The starting design is a 75-residue minibinder modelled against methionine–tRNA ligase from the Patescibacteria group. Its first two helices lie against the target's N-terminal helix and a neighbouring hydrophobic surface, while its second strand pairs with a target strand. All structures here are computed, so every effect on binding is a prediction rather than a measurement.

Target sequence: MTFEEFKKVDLRVAKIVSAEKVPDSEKLLRLEINCGDKNEAGESVKRQVVSGIAKSYAPENLIGKEILIVANLEPRQLMGLISNGMLLAVRNADGQPVILMPEKEVAAGTEIG

Starting binder: SEDELAAAVAFFLEAPSFGFSEKQEERLFNLFMEEFKRQGRLGLEVDPESNIIQFTSGKALEVLERLAKEVRAQN

Folding the sequences together gives this model.
């Protein structure tokens, strides 16, 4: 990876607008997030991110929370679903993912850095 | 993959906001990538099954803090 490629990485804050378990998966949640994308009419456009945080987080408790994502990765397929981004986490002492969140609320789509 | 790992490195280098010039940022980046190659992951991982970028230790932060001091000292 070059320094120029590194500078192009798109890190932002996103807000979770819906979450649900992926069928036949114990680990995956399907998230709809607002990361500041807008259509030509200026309306908010959500994107789908699929993430293996279900053992740490119930979907109903995630709505409205803000997360940190990488927004410019190539789409990936997980369990037949397209993921357009990847969230950032730490692992706690038990090895479970703990999502990274801003301490104070900021606008969805706010760039990090 | 390399792109996801690059994103984890990018987050780690951008989040502290060192107040560096672009030249200092490039120097820090190059030094950090050399340590990453020498020491391995430094606790920065992509978990492909979970599709998350994760930090499993503070080793990368310790290295980053040391290298940032070196970059600042060199002007």
């Amino acid at each position: 990876m070059t320094f120029e490629e590194f500078k192009k990485v798109d890190l932002r804050v996103a807000k979770i607008v819906s979450a649900e378990k992926v069928p036949d998966s114990e680990k995956l949640l399907r998230l709809e997030i607002n990361c500041g994308d807008k259509n030509e009419a200026g309306e908010s456009v959500k994107r789908q991110v699929v993430s293996g945080i279900a053992k740490s987080y119930a979907p109903e408790n995630l709505i409205g929370k803000e997360i940190l994502i990488v927004a410019n990765l190539e789409p990936r397929q997980l369990m037949g679903l397209i993921s357009n981004g990847m969230l950032l986490a730490v692992r706690n002492a038990d090895g479970q993912p703990v999502i990274l969140m801003p301490e104070k609320e900021v606008a969805a789509g706010t760039e990090i850095g | 993959s390399e792109d996801e790992l690059a994103a984890a490195v990018a987050f780690f280098l951008e989040a502290p906001s060192f107040g560096f010039s672009e030249k200092q940022e490039e120097r820090l980046f190059n030094l950090f990538m050399e340590e990453f190659k020498r020491q391995g992951r430094l606790g920065l991982e992509v978990d492909p099954e979970s599709n998350i970028i994760q930090f499993t230790s503070g080793k990368a932060l310790e290295v980053l803090e040391r290298l940032a001091k070196e970059v600042r000292a060199q002007n």

The first step, E22Y in helix 2, ranks about the same as the starting design, which remains the parent. Tyrosine rests on target Phe3, as glutamate does, and adds a hydrogen bond to target Glu4 without evident benefit.

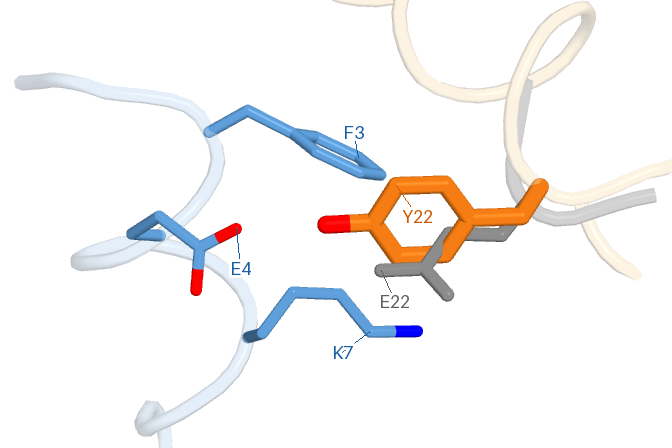
E22Y beside target Phe3, Glu4 and Lys7, with the old side chain gray, the new one orange and target residues blue. Each close-up shows one of several predicted models, with close polar atoms joined by dashes; the text counts only contacts that most of the models share.

F11D+E49Y ranks far worse and is dropped. In the parent, Phe11 of helix 1 sits among target Leu11, Leu68, Leu88 and Leu100, while loop residue Glu49 only grazes the target. The variant cannot be placed reliably. A charge among leucines is plausibly costly, but the two changes are not separated.

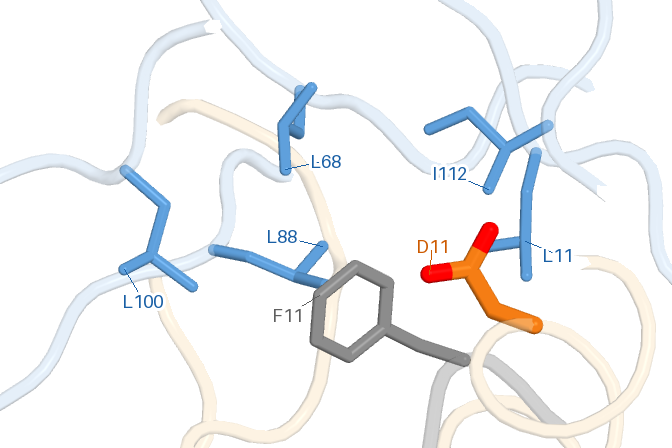
F11D, overlaid on the parent's pose, with target Leu11, Leu68, Leu88 and Leu100.

With E26G, computed binding hardly moves, and the parent stays. Glycine gives up most of this helix 2 position's contact with target Phe3. That contact may matter little, or new ones elsewhere, including a salt bridge from binder Glu2 to target Arg76, may compensate.

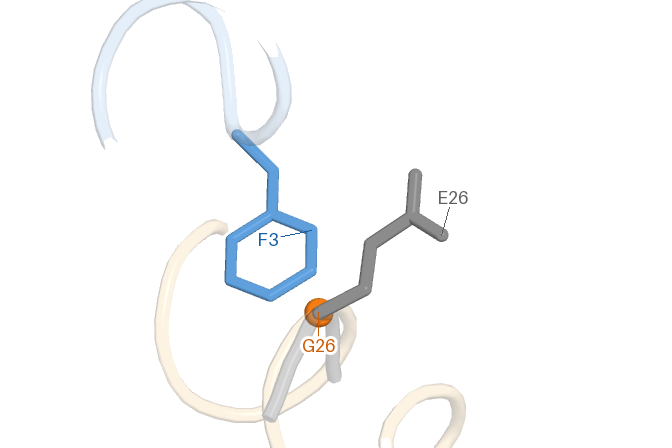
E26G beside target Phe3.

E26V+N51L is expected to hurt greatly and is not kept. No dependable pose emerges. The parent's Asn51, in strand 2, hydrogen-bonds to target Ser83 and the backbone of target Val50 and Gly85, which a leucine side chain cannot do. Since position 26 tolerates glycine, N51L is the likelier cause, though valine is untested alone.

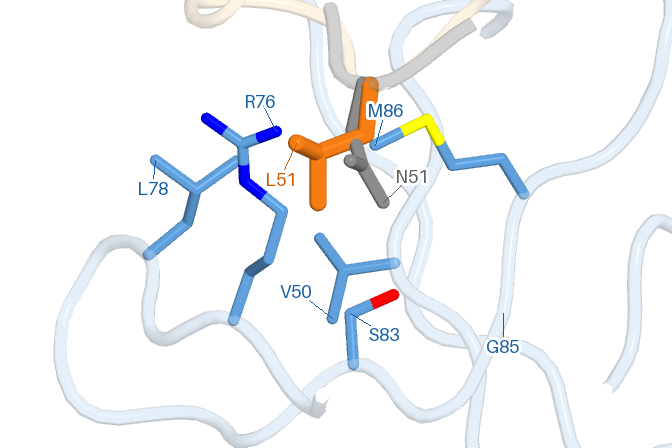
N51L among target Val50, Ser83, Gly85 and Met86.

F11L is predicted to bind more tightly and becomes the parent. Binder Leu11 touches target Phe6 instead of the leucine cluster that holds the phenylalanine. Binder Glu4 and Ala8 gain contacts with target Met1, and binder Phe12 with target Val9, suggesting that the smaller side chain lets helix 1 settle differently.

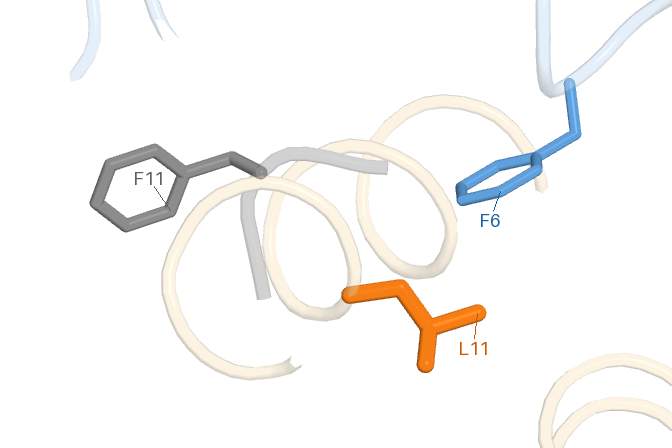
F11L beside target Phe6, with the old binder overlaid on the new pose.

Computed binding goes up with S1G+S50D+I52M+Q54I, and all four changes carry forward. Loop residue Asp50 keeps the backbone bond to target Gly52, adding a salt bridge to target Lys27 and a hydrogen bond with target Ser51. In strand 2, Met52 lies against target Gly52, Leu87 and Pro97, while Ile54 gives up a hydrogen bond to target Arg91 and packs against it and Ala89. Position 1 makes no lasting contact either way. The new charge pair is a plausible contributor, but no single change can take the credit.

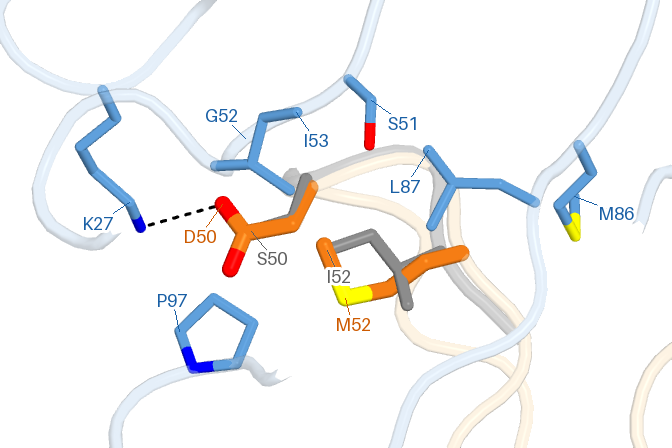
I52M and S50D with target Lys27, Ser51, Gly52, Leu87 and Pro97.

V9W is predicted to bind much more weakly and is discarded. Val9 in helix 1 touches target Leu88; tryptophan also reaches target Leu11, Ile69 and Val70, but binder Phe12 loses target Val9. The bulky ring probably disturbs the seating of the helix despite its added contacts.

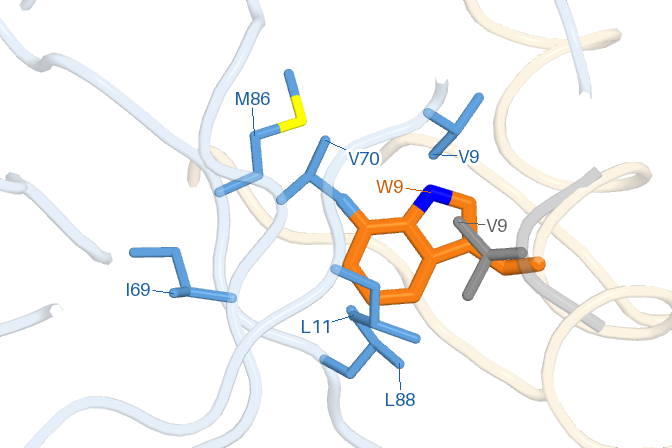
V9W among target Leu11, Ile69, Val70 and Leu88.

A8I, in the same helix, ranks worse, so alanine stays. Isoleucine extends the contact from target Met1 to Phe6 and Val9 as well. The contacts alone do not explain the decline, though crowding or isoleucine's lower helix propensity could.

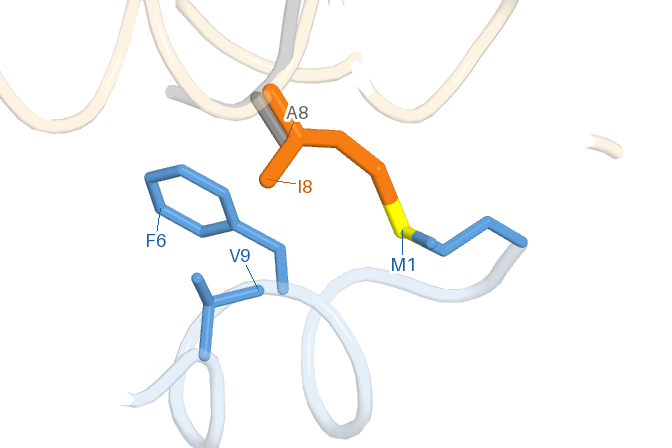
A8I beside target Met1, Phe6 and Val9.

With P16L+F55E, computed binding goes down sharply, and the parent is retained. Position 16 in helix 1 touches target Gly113 either way. Glu55 still pairs with the target strand through its backbone but loses the phenylalanine's packing against target Leu88 and Leu100. Replacing that hydrophobic cover with a charge is the likelier problem.

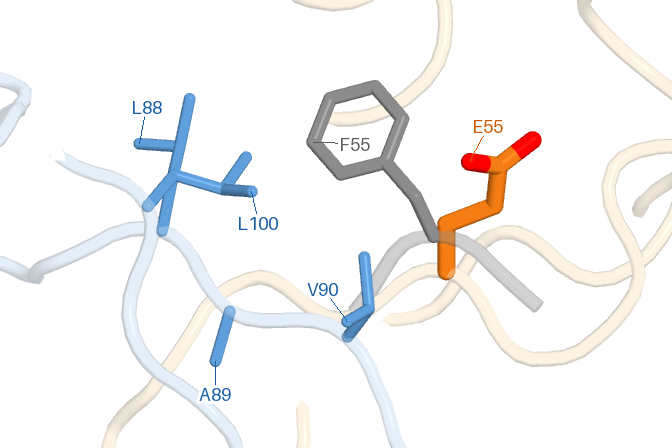
F55E with target Leu88, Ala89, Val90 and Leu100.

F12L is expected to help and is adopted. Leucine keeps the contacts with target Phe6, Val9 and Leu11 and releases target Ile112 and Gly113. Binder Leu5 now reaches target Val9, and binder Val9 reaches target Leu11, so less bulk here seems to improve the fit of helix 1.

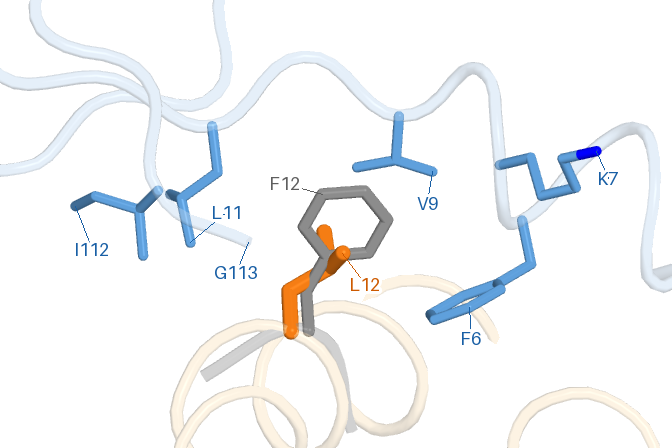
F12L among target Phe6, Val9, Leu11, Ile112 and Gly113.

E25K+D50V ranks far worse and is set aside. Lys25 in helix 2 still touches target Phe3. Val50 keeps the backbone bond to target Gly52 but forfeits the links to target Lys27 and Ser51. This fits a useful role for Asp50, although the charge reversal at position 25 may also contribute.

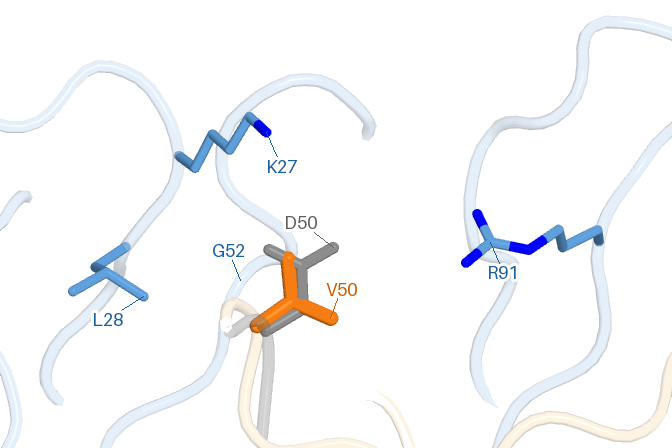
D50V near target Lys27, Leu28 and Gly52.

P48L leaves predicted binding essentially unchanged, and the parent stands. This loop position keeps its backbone hydrogen bond to target Arg76, and leucine adds packing against the same residue, apparently too little to matter alone.

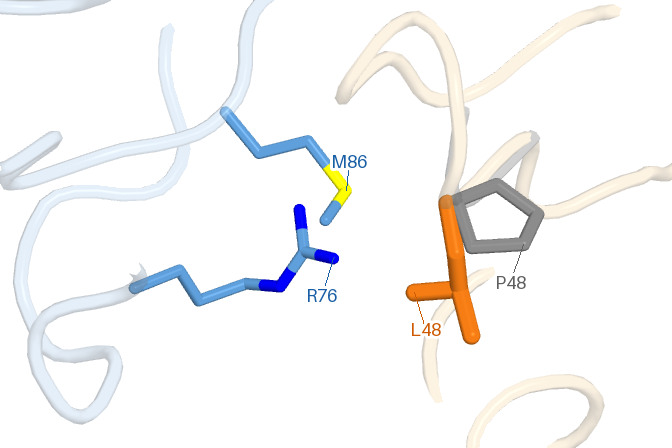
P48L beside target Arg76 and Met86.

L12R+N51M is predicted to bind more weakly and is dropped. Arg12 trades packing against target Val9 and Leu11 for hydrogen bonds to the target backbone and a salt bridge with target Glu111. Met51 replaces the asparagine's hydrogen bonds with packing and a backbone bond to target Leu87. Either exchange may mismatch its site, the first hydrophobic and the second polar.

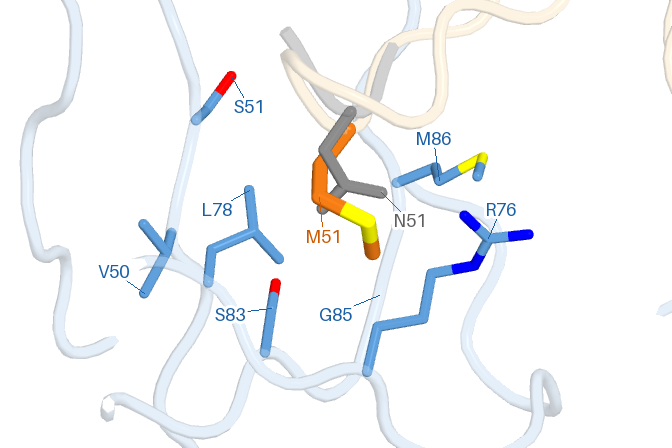
N51M among target Val50, Arg76, Leu78, Ser83 and Met86.

E25L+P48L ranks better and becomes the parent. Leu25 covers target Phe6 as well as Phe3, where glutamate touches only Phe3, and Leu48 again lies against target Arg76. Because P48L alone is neutral on the same parent, the gain points to leucine on this aromatic patch, by itself or together with Leu48.

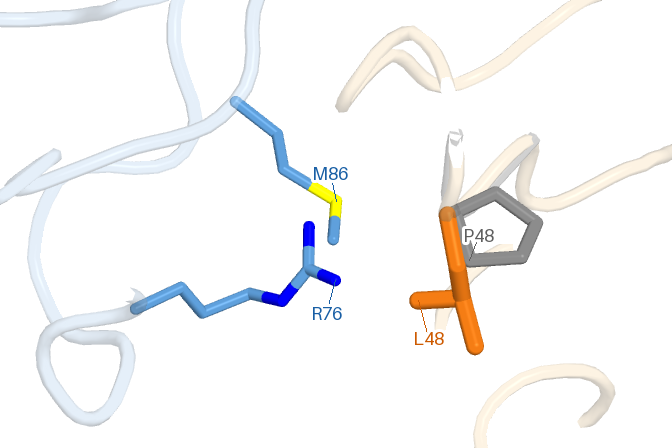
P48L with target Arg76 and Met86.

Computed binding falls steeply with L12F+L13W, which is not kept. Phe12 regains target Ile112 and Gly113, while Trp13 meets target Leu68 and Ile112 in place of Leu11 and Leu88. Phenylalanine already ranks below leucine at position 12, and two adjacent large rings probably crowd helix 1.

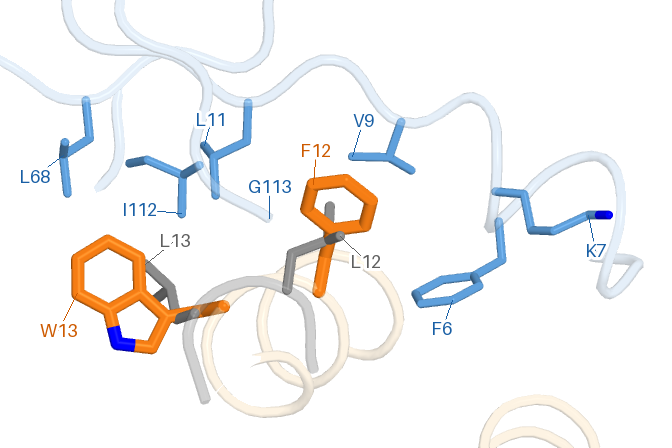
L12F and L13W among target Phe6, Val9, Leu11, Leu68 and Ile112.

L12I+P16L+L25E+M52Q is expected to hurt, and the parent stays. Ile12 adds contact with target Ile112, Leu16 only brushes the target's C-terminus, and Glu25 loses target Phe3. Gln52 hydrogen-bonds to target Ser51 and Gly52 but leaves target Leu87 and Pro97. Lost hydrophobic packing is a reasonable explanation, though the changes cannot be ranked individually.

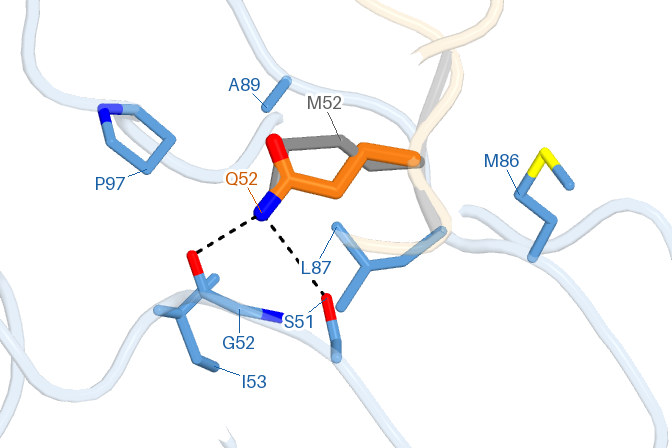
M52Q with target Ser51, Gly52, Leu87 and Pro97.

The best design overall carries S1G+F11L+F12L+E25L+P48L+S50D+I52M+Q54I. It ranks far better than the start, and its interface is modelled with confidence.

Final binder: GEDELAAAVALLLEAPSFGFSEKQLERLFNLFMEEFKRQGRLGLEVDLEDNMIIFTSGKALEVLERLAKEVRAQN

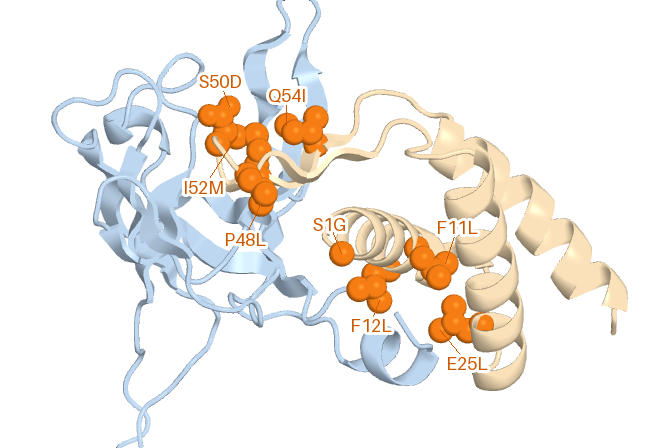
The final complex, with the target pale blue, the binder pale orange and side chains that differ from the start as orange spheres.

For this target, the predictions favor compact hydrophobic side chains on binder helix 1: alanine at 8, valine at 9 and leucine at 11, 12 and 13, facing target Met1, Phe6, Val9, Leu11 and Leu88. On helix 2, Leu25 and Phe29 cover target Phe3 and Phe6, while positions 22 and 26 appear more tolerant.

Along strand 2, the favored designs pair their backbone with target Leu87 and Ala89 and carry hydrophobic side chains from Met52 to Phe55. Just before these, they use polar residues: Asp50 for target Lys27, and Asn51 for target Ser83 and the nearby backbone, although the evidence in this region comes from combined changes. The predictions argue against extra bulk on helix 1, charges facing the target's leucines, and hydrophobic replacements for Asp50 or Asn51, even when a change adds contacts.